# Swapping side chains on a minibinder for a GntR-type protein

The target was an HTH GntR-type domain-containing protein from Bacillales, and the starting design was a helical minibinder of 85 residues. All structures and binding effects here came from computation rather than measurement.

Target sequence: MFIEIEPESTVPIYLQLAQQIIEGVAKGALKPGDSLPSVRSFAADLGMNMHTVNKAYHYLEEKEFIQIVPKKGVFIHEKGVRKASASDRQRLSKELRPIIAEALCLQLSQEDIELLVKEIILDLKEVK

Starting design: SEKEEFLREFRKEFPDPKKYRKKFKKKYKGDPDKIKLLNKVFNAFATLKEDEEDESEEYKGHVAQANANFQRLLRIIDDDDDDDQ

Here is the predicted structure of the unmutated complex.
């Protein structure tokens, strides 16, 4: 698994790492029950500070993508990532709202916005 | 200052790191160990550029490892880049 950090991004580095792990799950490259490396091992493998990896793992655990099991390791949830709740949908909608508002101000049509979403979904489903 | 020296030397060697990363991955497509080393060096640059300096031994060890990996990467580039040929 190759992680590439963008140093010029406004996205914090720990979140860039977490987002790439989420993409790995979405694409099926990381499967339910798969083990992830320890914080120490992953930091060494990626060339990152242990603090950054630790922060990314806690973010993923809080979002319920992984479980950190004392003395056993770090795993993608064994039954898979849970299904979205009403709260999850509301949170995702709130996060999308400013992006959609900006797209509308840039005069993208509803159809343009739907195509952007469709292209992203296709890219995530078709690992190249 | 070890961090600052690493950052300075990295910028001198790779003024366009995105372009160089793409070129390197194409050249060494069948050698995952070399690609992994590249990623370690470039990830270290990105994280140390944004990190606050720390006096812990863990942080100092991380910086030292970043420098060691950088020097190893430079040796690979020099050995494979036959400007004298």
């Amino acid at each position: 698994m190759f992680i590439e950090i963008e140093p010029e991004s406004t996205v914090p580095i720990y979140l860039q790492l977490a987002q790439q792990i989420i993409e790995g799950v979405a694409k099926g490259a990381l499967k339910p029950g798969d083990s992830l490396p320890s914080v120490r091992s992953f930091a060494a493998d990626l060339g990152m500070n242990m603090h950054t990896v630790n922060k990314a793992y806690h973010y993923l655990e809080e979002k319920e993508f992984i479980q950190i099991v004392p003395k056993k390791g770090v795993f993608i949830h064994e039954k898979g990532v849970r299904k979205a709740s009403a709260s999850d949908r509301q949170r995702l909608s709130k996060e999308l709202r400013p992006i959609i508002a900006e797209a509308l101000c840039l005069q993208l049509s509803q159809e343009d916005i739907e195509l952007l979403v469709k292209e992203i979904i296709l890219d995530l489903k078709e690992v190249k | 200052s070890e961090k600052e020296e690493f950052l300075r030397e990295f910028r001198k060697e790779f003024p366009d790191p995105k372009k160089y990363r793409k070129k390197f991955k194409k050249k060494y497509k069948g050698d995952p160990d070399k690609i992994k080393l590249l990623n370690k060096v470039f990830n270290a640059f990105a994280t140390l550029k944004e990190d606050e300096e720390d006096e812990s031994e863990e942080y100092k060890g991380h910086v030292a490892q970043a420098n060691a990996n950088f020097q190893r990467l430079l040796r690979i580039i020099d050995d494979d880049d036959d400007d004298d040929q």

The binder laid helix 3 across the target's N-terminal stretch (Phe2 to Ile13) and the segment from Asp45 to Met48. From helix 2, Arg21 and Lys25 paired with target Glu4, while Glu58 and His62 of helix 4 rested on target Met48 to Met50. Every swap below was on the binder, and each variant was compared with the running best.

## Round 1

Lys36Asn/Ala46Phe/Thr47Arg/His62Asp altered helices 3 and 4. Lys36 had formed a salt bridge with target Asp45, Ala46 had touched Ile5 and Pro7, Thr47 had met Ile13 and Met48, and His62 had rested on Met48 and Asn49.

The variant scored below the start and had no reliable docked position. Putting charges beside nonpolar Met48 may have hurt, though no swap could be singled out.

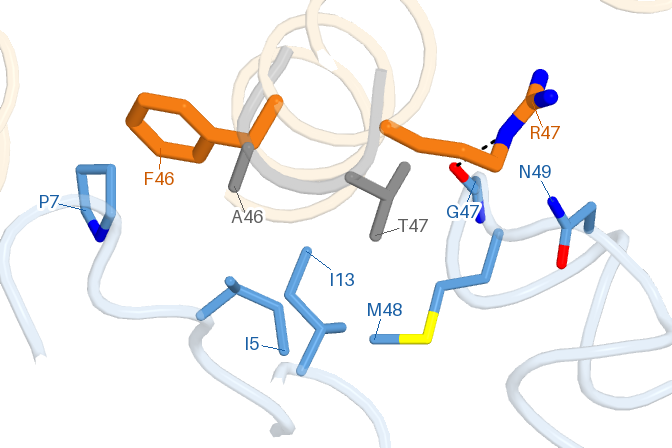
Thr47Arg and Ala46Phe near target Ile5, Pro7, Ile13 and Met48, with old side chains gray, new ones orange and target residues blue. Here and below, any dashes link polar atoms that lie close in one sampled model; only those that persist from model to model count as bonds in the text.

## Round 2

Next came Asp51Glu/His62Tyr. Asp51, in a loop, had only grazed target Asn49, while His62 had lain against Met48 and Asn49.

The modelled interaction got stronger, making this the running best. Glu51 hydrogen-bonded to target Asn49 and Thr52, and Tyr62 covered Gly47 to Asn49 while hydrogen-bonding to the Gly47 backbone. Longer reach at either position plausibly outweighed the loss of binder Asn43's bond to Ile3 and Thr47's packing on Ile13.

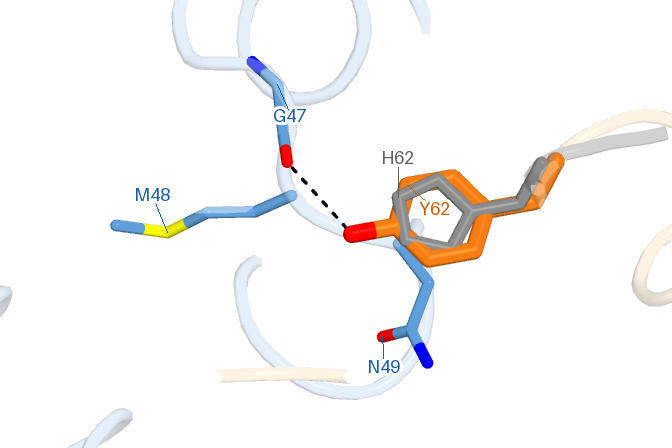
His62Tyr beside target Gly47, Met48 and Asn49.

## Round 3

Lys49Ala/Glu50Asp shortened neighbours on helix 3. Lys49 had paired with target Glu8, and Glu50 had leaned on Ile13.

The prediction came out about level, so neither swap was kept. Ala49 lost touch with the target, Asp50 still reached Ile13, and binder Asn43 gained backbone bonds to Ile3 and Ile5. The Lys49 salt bridge looked dispensable, unless those gains masked its loss.

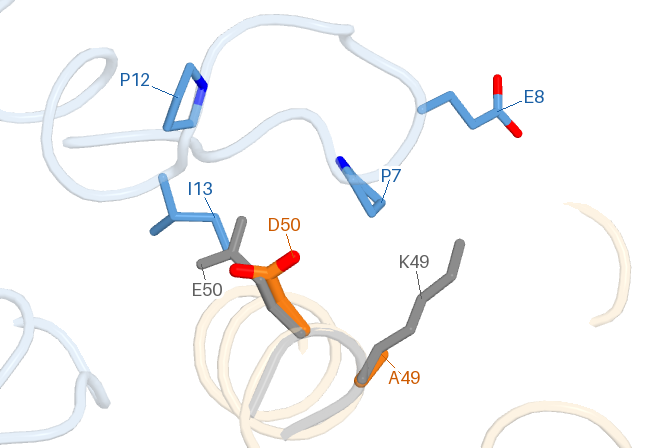
Glu50Asp and Lys49Ala with target Pro7, Glu8, Pro12 and Ile13.

## Round 4

In Arg21Trp/Thr47Val, the arginine had held target Glu4 by a salt bridge and bonded to the Ile5 backbone. Thr47 had only brushed Ile13, Met48 and nearby residues.

This pair scored above the running best and replaced it. Trp21 packed against target Phe2 and Glu4, and Val47 against Met48, although binder Ala44 lost its backbone bond to Gly47. Both swaps offered nonpolar surface to nonpolar partners, so either could have supplied the gain.

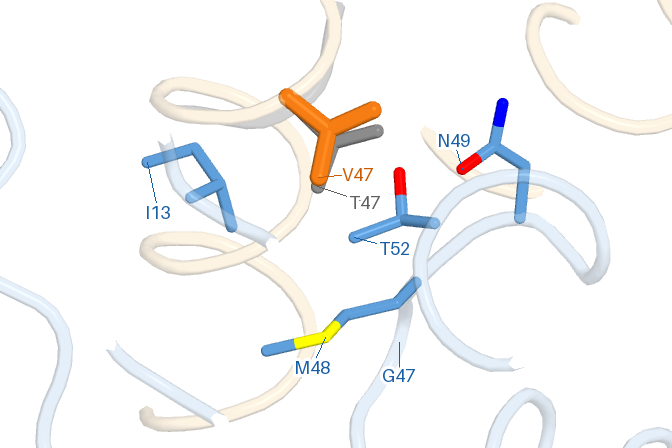
Thr47Val among target Ile13, Gly47, Met48, Asn49 and Thr52.

## Round 5

Lys3His/Glu13Lys changed helix 1 positions that had no lasting contact with the target.

The variant came out ahead in the prediction and was carried forward. Neither new residue engaged the target, yet binder Ile35 now packed on Phe2, Asn39 bonded to the Ile3 backbone, and Val47 reached Asn49. Any effect was presumably indirect, and the contacts did not reveal its cause.

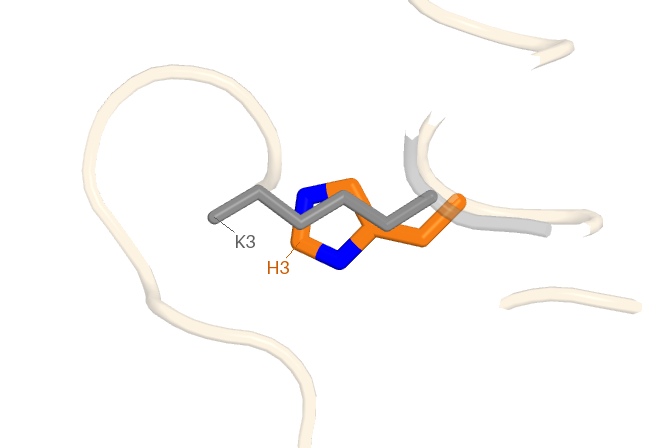
Lys3His, with no target residue close enough to draw.

## Round 6

Trp21Asn/Ala44Phe/Ala46Phe/Lys49Gln came next. Trp21 had covered target Phe2 and Glu4, Ala44 had regained its backbone bond to Gly47, Ala46 had touched Pro7 and Ile13, and Lys49 had engaged Glu8 and the Pro7 backbone.

It scored far below the running best, and no trustworthy complex emerged. Phenyl rings replacing closely fitted alanines may have kept helix 3 from seating, though losing the tryptophan could also have mattered.

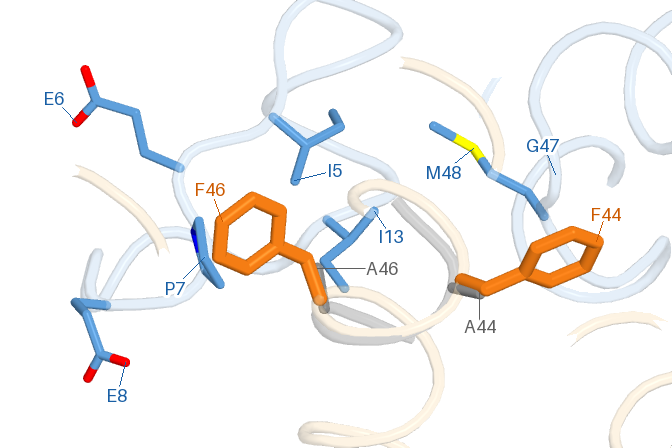
Ala46Phe and Ala44Phe laid onto the earlier design's pose, near target Ile5, Pro7, Ile13 and Gly47.

## Round 7

Lys36Gln/Asn43Phe replaced the partner of target Asp45 and an asparagine that had packed on Ile5 and Met48 while bonding to the Leu46 backbone.

The modelled interaction got much weaker. Gln36 hardly reached Asp45, and Phe43 packed on Ile5, Leu46 and Met48 but could not supply the hydrogen bond. Binder Trp21 also lost Phe2 and Glu4. Extra nonpolar contact apparently could not replace these anchors.

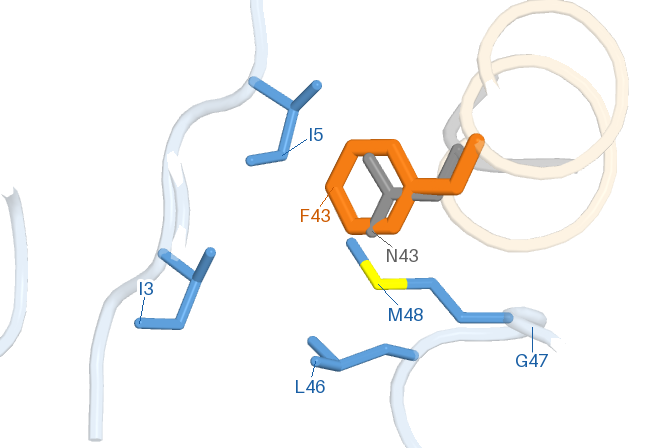
Asn43Phe beside target Ile3, Ile5, Leu46 and Met48.

## Round 8

The swaps were Phe24Tyr/Ile35Leu/Lys49Leu/Tyr59Gly. Ile35 had touched target Phe2, and Lys49 had bound Glu8 and the Pro7 backbone. Phe24 and Tyr59 had made no steady target contact.

This set came out ahead in the prediction and became the running best. Leu49 packed against Glu8, which now formed a salt bridge with binder Arg11, while Leu35 only skimmed Phe2. Binder Ala46 shifted from Ile13 to Ile5, and Val47 from Asn49 to Ile13. Adding packing while retaining a charge partner for Glu8 may have helped, but no swap was isolated.

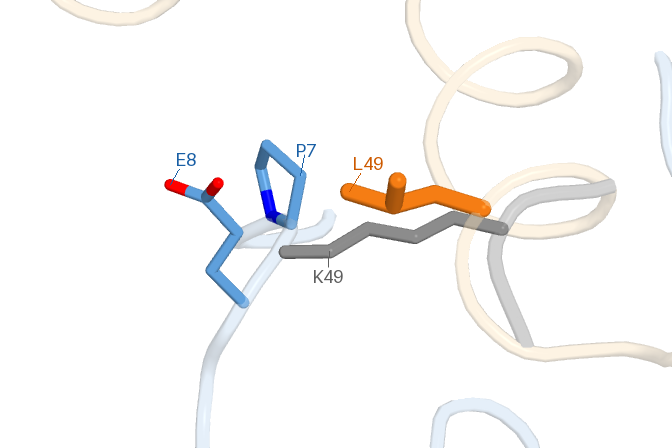
Lys49Leu next to target Pro7 and Glu8.

## Round 9

Lys40Leu/Ala44Val faced the turn around target Gly47. Lys40 had lain along Asp45 and Gly47, and Ala44 had bonded to Gly47 backbone to backbone.

The pair fell far behind in the prediction. Both new residues touched Gly47, but the backbone bond and the Asp45 contact disappeared, as did binder Asn43's packing on Met48 and Tyr62's on Asn49. Branched side chains may have fitted this close approach poorly.

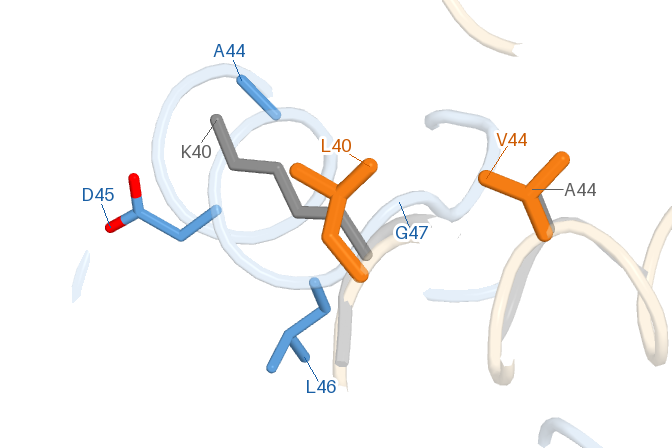
Lys40Leu and Ala44Val facing target Ala44, Asp45, Leu46 and Gly47.

## Round 10

Glu5Asp/Asp16Asn involved helix 1 and a loop, at positions without steady target contacts.

The modelled interaction stayed about the same, and the running best stood. Both replacements remained out of contact, which likely explained the indifference.

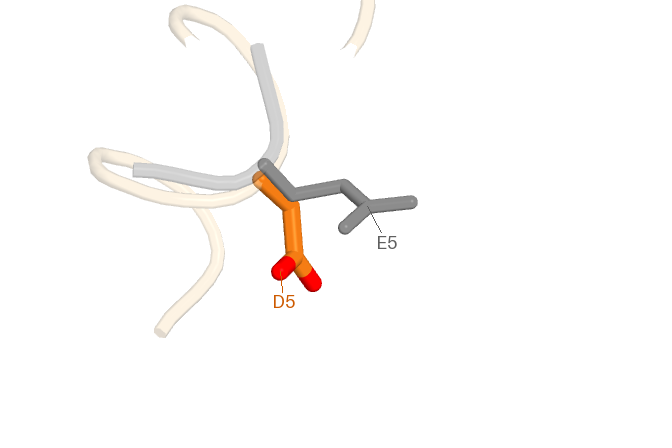
Glu5Asp, with no target residue near enough to show.

## Round 11

Glu5Asp/Ile76Val paired the same helix 1 swap with one in helix 4. Neither original residue had engaged the target.

It scored level with the running best and was not adopted. The shorter side chains preserved their chemistry and made no lasting contacts either.

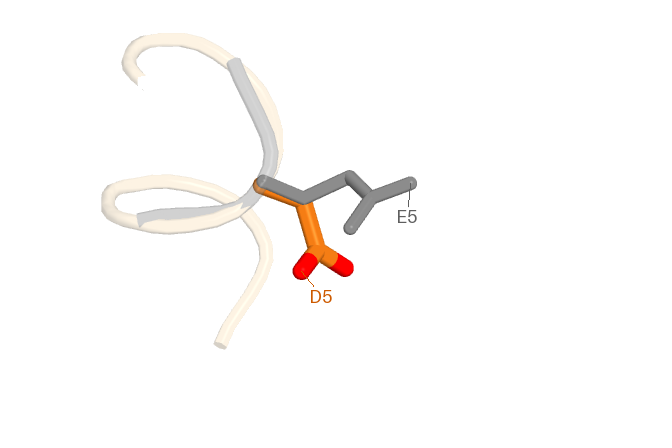
Glu5Asp, again without a target residue in drawing range.

## Round 12

Trp21Arg/Glu55Asp/Glu58Asp/Asn67Ser restored the original residue at 21. Trp21 had packed on target Phe2 and Glu4 and hydrogen-bonded to Glu4. Glu58 had grazed Met50, and the others had no steady partners.

The modelled interaction got weaker. Arg21 recovered its Glu4 salt bridge and Ile5 backbone bond but left Phe2, and the other replacements made no stable contact. Binder Asn43 traded Met48 packing for backbone bonds. Together with round 4, this suggested that covering Phe2 was worth more than another salt bridge.

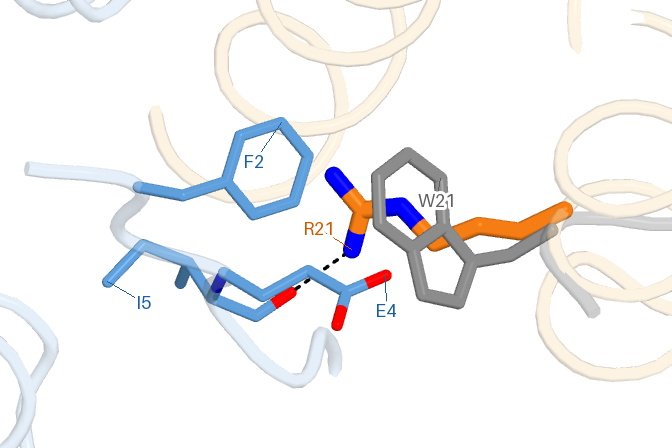
Trp21Arg with target Phe2, Glu4 and Ile5.

## Round 13

Glu9Leu/Phe70Leu placed leucines in helices 1 and 4, where the old residues had not held the target.

The prediction hardly moved, leaving the running best in place. Neither leucine found a target partner, so their nonpolar surface probably had nothing to offer the interface.

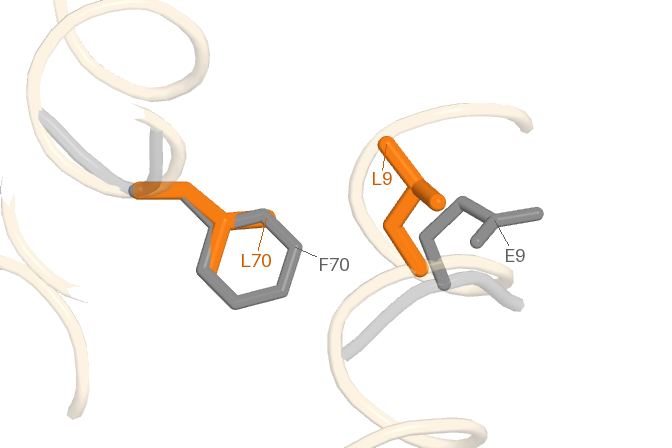
Glu9Leu and Phe70Leu, with no target residue close enough to appear.

## Round 14

Lys36Ser/Ala46Phe/Glu50Met/Tyr62Phe all lay at the interface. Lys36 had paired with target Asp45, and Ala46 had touched Ile5 and Pro7. Glu50 and Tyr62 had packed on and bonded to the backbones of Ile13 and Gly47, respectively.

The variant scored far below the running best. Phe46, Met50 and Phe62 all still packed, but the backbone bonds from 50 and 62 vanished, along with the Asp45 salt bridge and binder Arg11's bridge to Glu8. Losing these polar links was a likely cause, though Phe46 may also have crowded the fit.

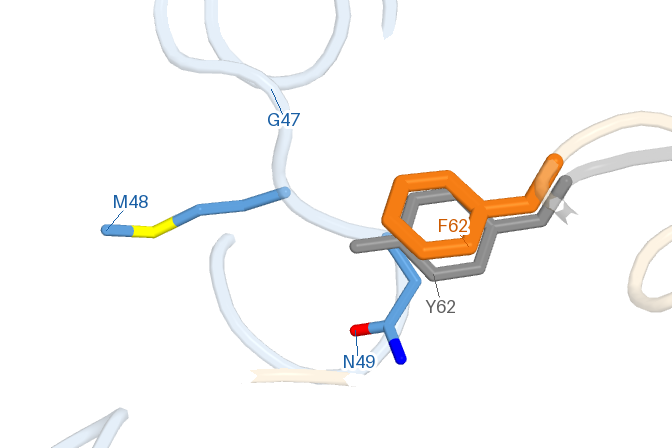
Tyr62Phe against target Gly47, Met48 and Asn49.

## Round 15

In Arg11Tyr/Asn43Gln, Arg11 had been the charge partner of target Glu8. Asn43 had sat against Ile5 and Met48, bonded to the Leu46 backbone.

The modelled interaction became far weaker, with no dependable pose. Glutamine keeps the amide but extends it by a carbon, so, taken with round 7, position 43 seemed to need both the right chemistry and the right length. A contribution from Tyr11 could not be excluded.

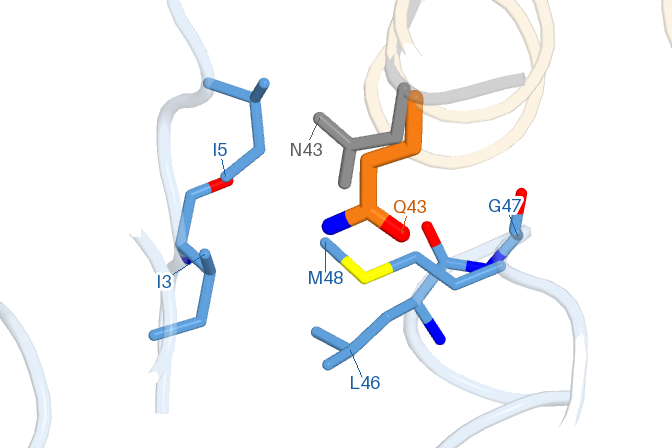
Asn43Gln laid onto the earlier design's pose, near target Ile3, Ile5, Leu46 and Met48.

## Round 16

Lys25His/Glu58Arg was tried next. Lys25 had packed on target Phe2 and Glu4, forming a salt bridge with the latter, while Glu58 had just brushed Met50.

This one came out behind in the prediction. His25 kept only a faint touch on Phe2, and Arg58 sat near the target's Arg40. Binder Asn39 also lost its bond to Ile3. The missing salt bridge, like-charge repulsion or both could have been responsible.

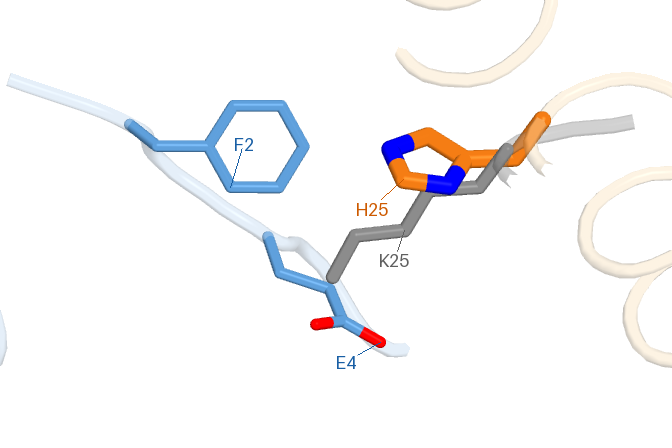
Lys25His beside target Phe2 and Glu4.

## Round 17

Of the residues changed in Arg11Lys/Lys60Leu/Asp78Lys/Asp81Gly, only Arg11 had held the target, through Glu8.

The variant scored about even with the running best and was set aside. None of the replacements made steady contact, including Lys11. That salt bridge therefore seemed to add little, pointing more toward Asn43Gln as the trouble in round 15.

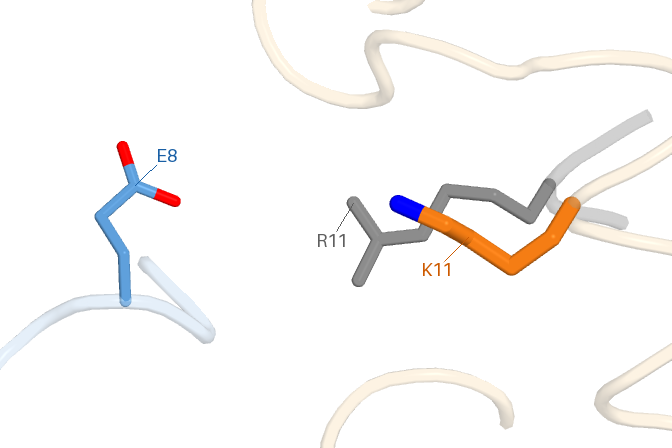
Arg11Lys near target Glu8.

## Round 18

Lys40Leu/Glu58Lys replaced the lysine lying along target Asp45 and Gly47 and the glutamate grazing Met50.

It landed far behind in the prediction. Leu40 packed on Leu46 instead, Lys58 found no partner, and binder Asn43 again lost Met48. The echo of round 9 cast suspicion on Lys40Leu, although both variants with a positive residue at 58 had also scored lower.

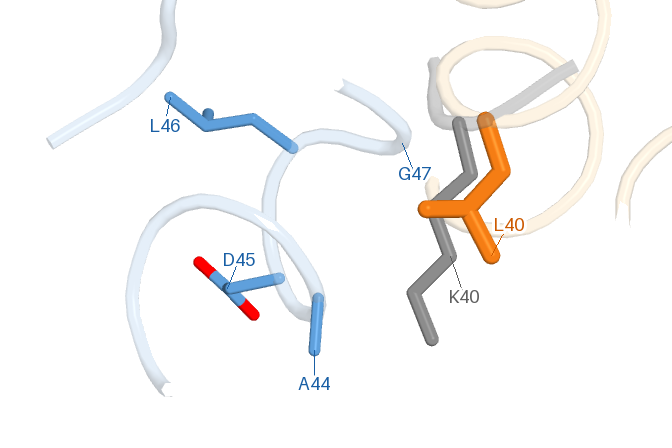
Lys40Leu with target Ala44, Asp45, Leu46 and Gly47.

## What the predictions favored

The best design was the one from round 8, which also carried the swaps from rounds 2, 4 and 5. It scored far above the start, with a confidently predicted interface.

Final design: SEHEEFLREFRKKFPDPKKYWKKYKKKYKGDPDKLKLLNKVFNAFAVLLEEEEDESEEGKGYVAQANANFQRLLRIIDDDDDDDQ

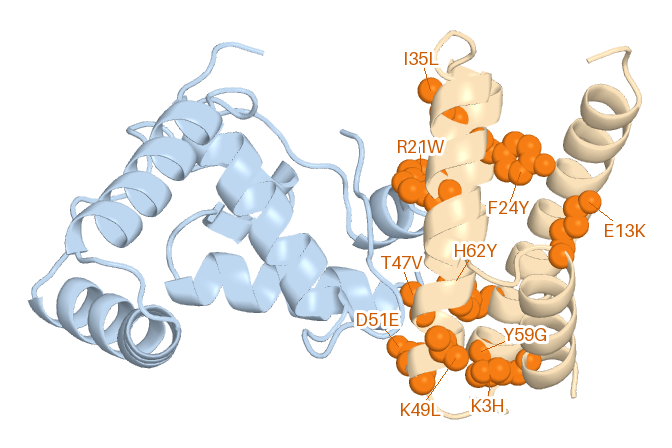
The final complex, with the target pale blue, the binder pale orange and side chains that differ from the start as orange spheres.

Since swaps always came in groups, these preferences were inferences. Binder helix 3 carried most of the interface. The predictions favored lysines at 36 and 40 beside target Asp45, asparagine at 43 for the Leu46 backbone, and small alanines at 44 and 46. Nonpolar Val47 suited target Ile13 and Met48, and Leu49 could cover Glu8 without a charge.

Around that helix, they favored Trp21 and Lys25 over target Phe2 and Glu4, an acidic residue at 50 beside Ile13, Glu51 reaching Asn49, and Tyr62 with its hydroxyl available to the Gly47 backbone.

The changes to avoid, on these predictions, were added bulk at 43, 44 or 46, removal of the lysines at 25, 36 or 40, positive charge at 58 near target Arg40, and trading several polar anchors for packing alone.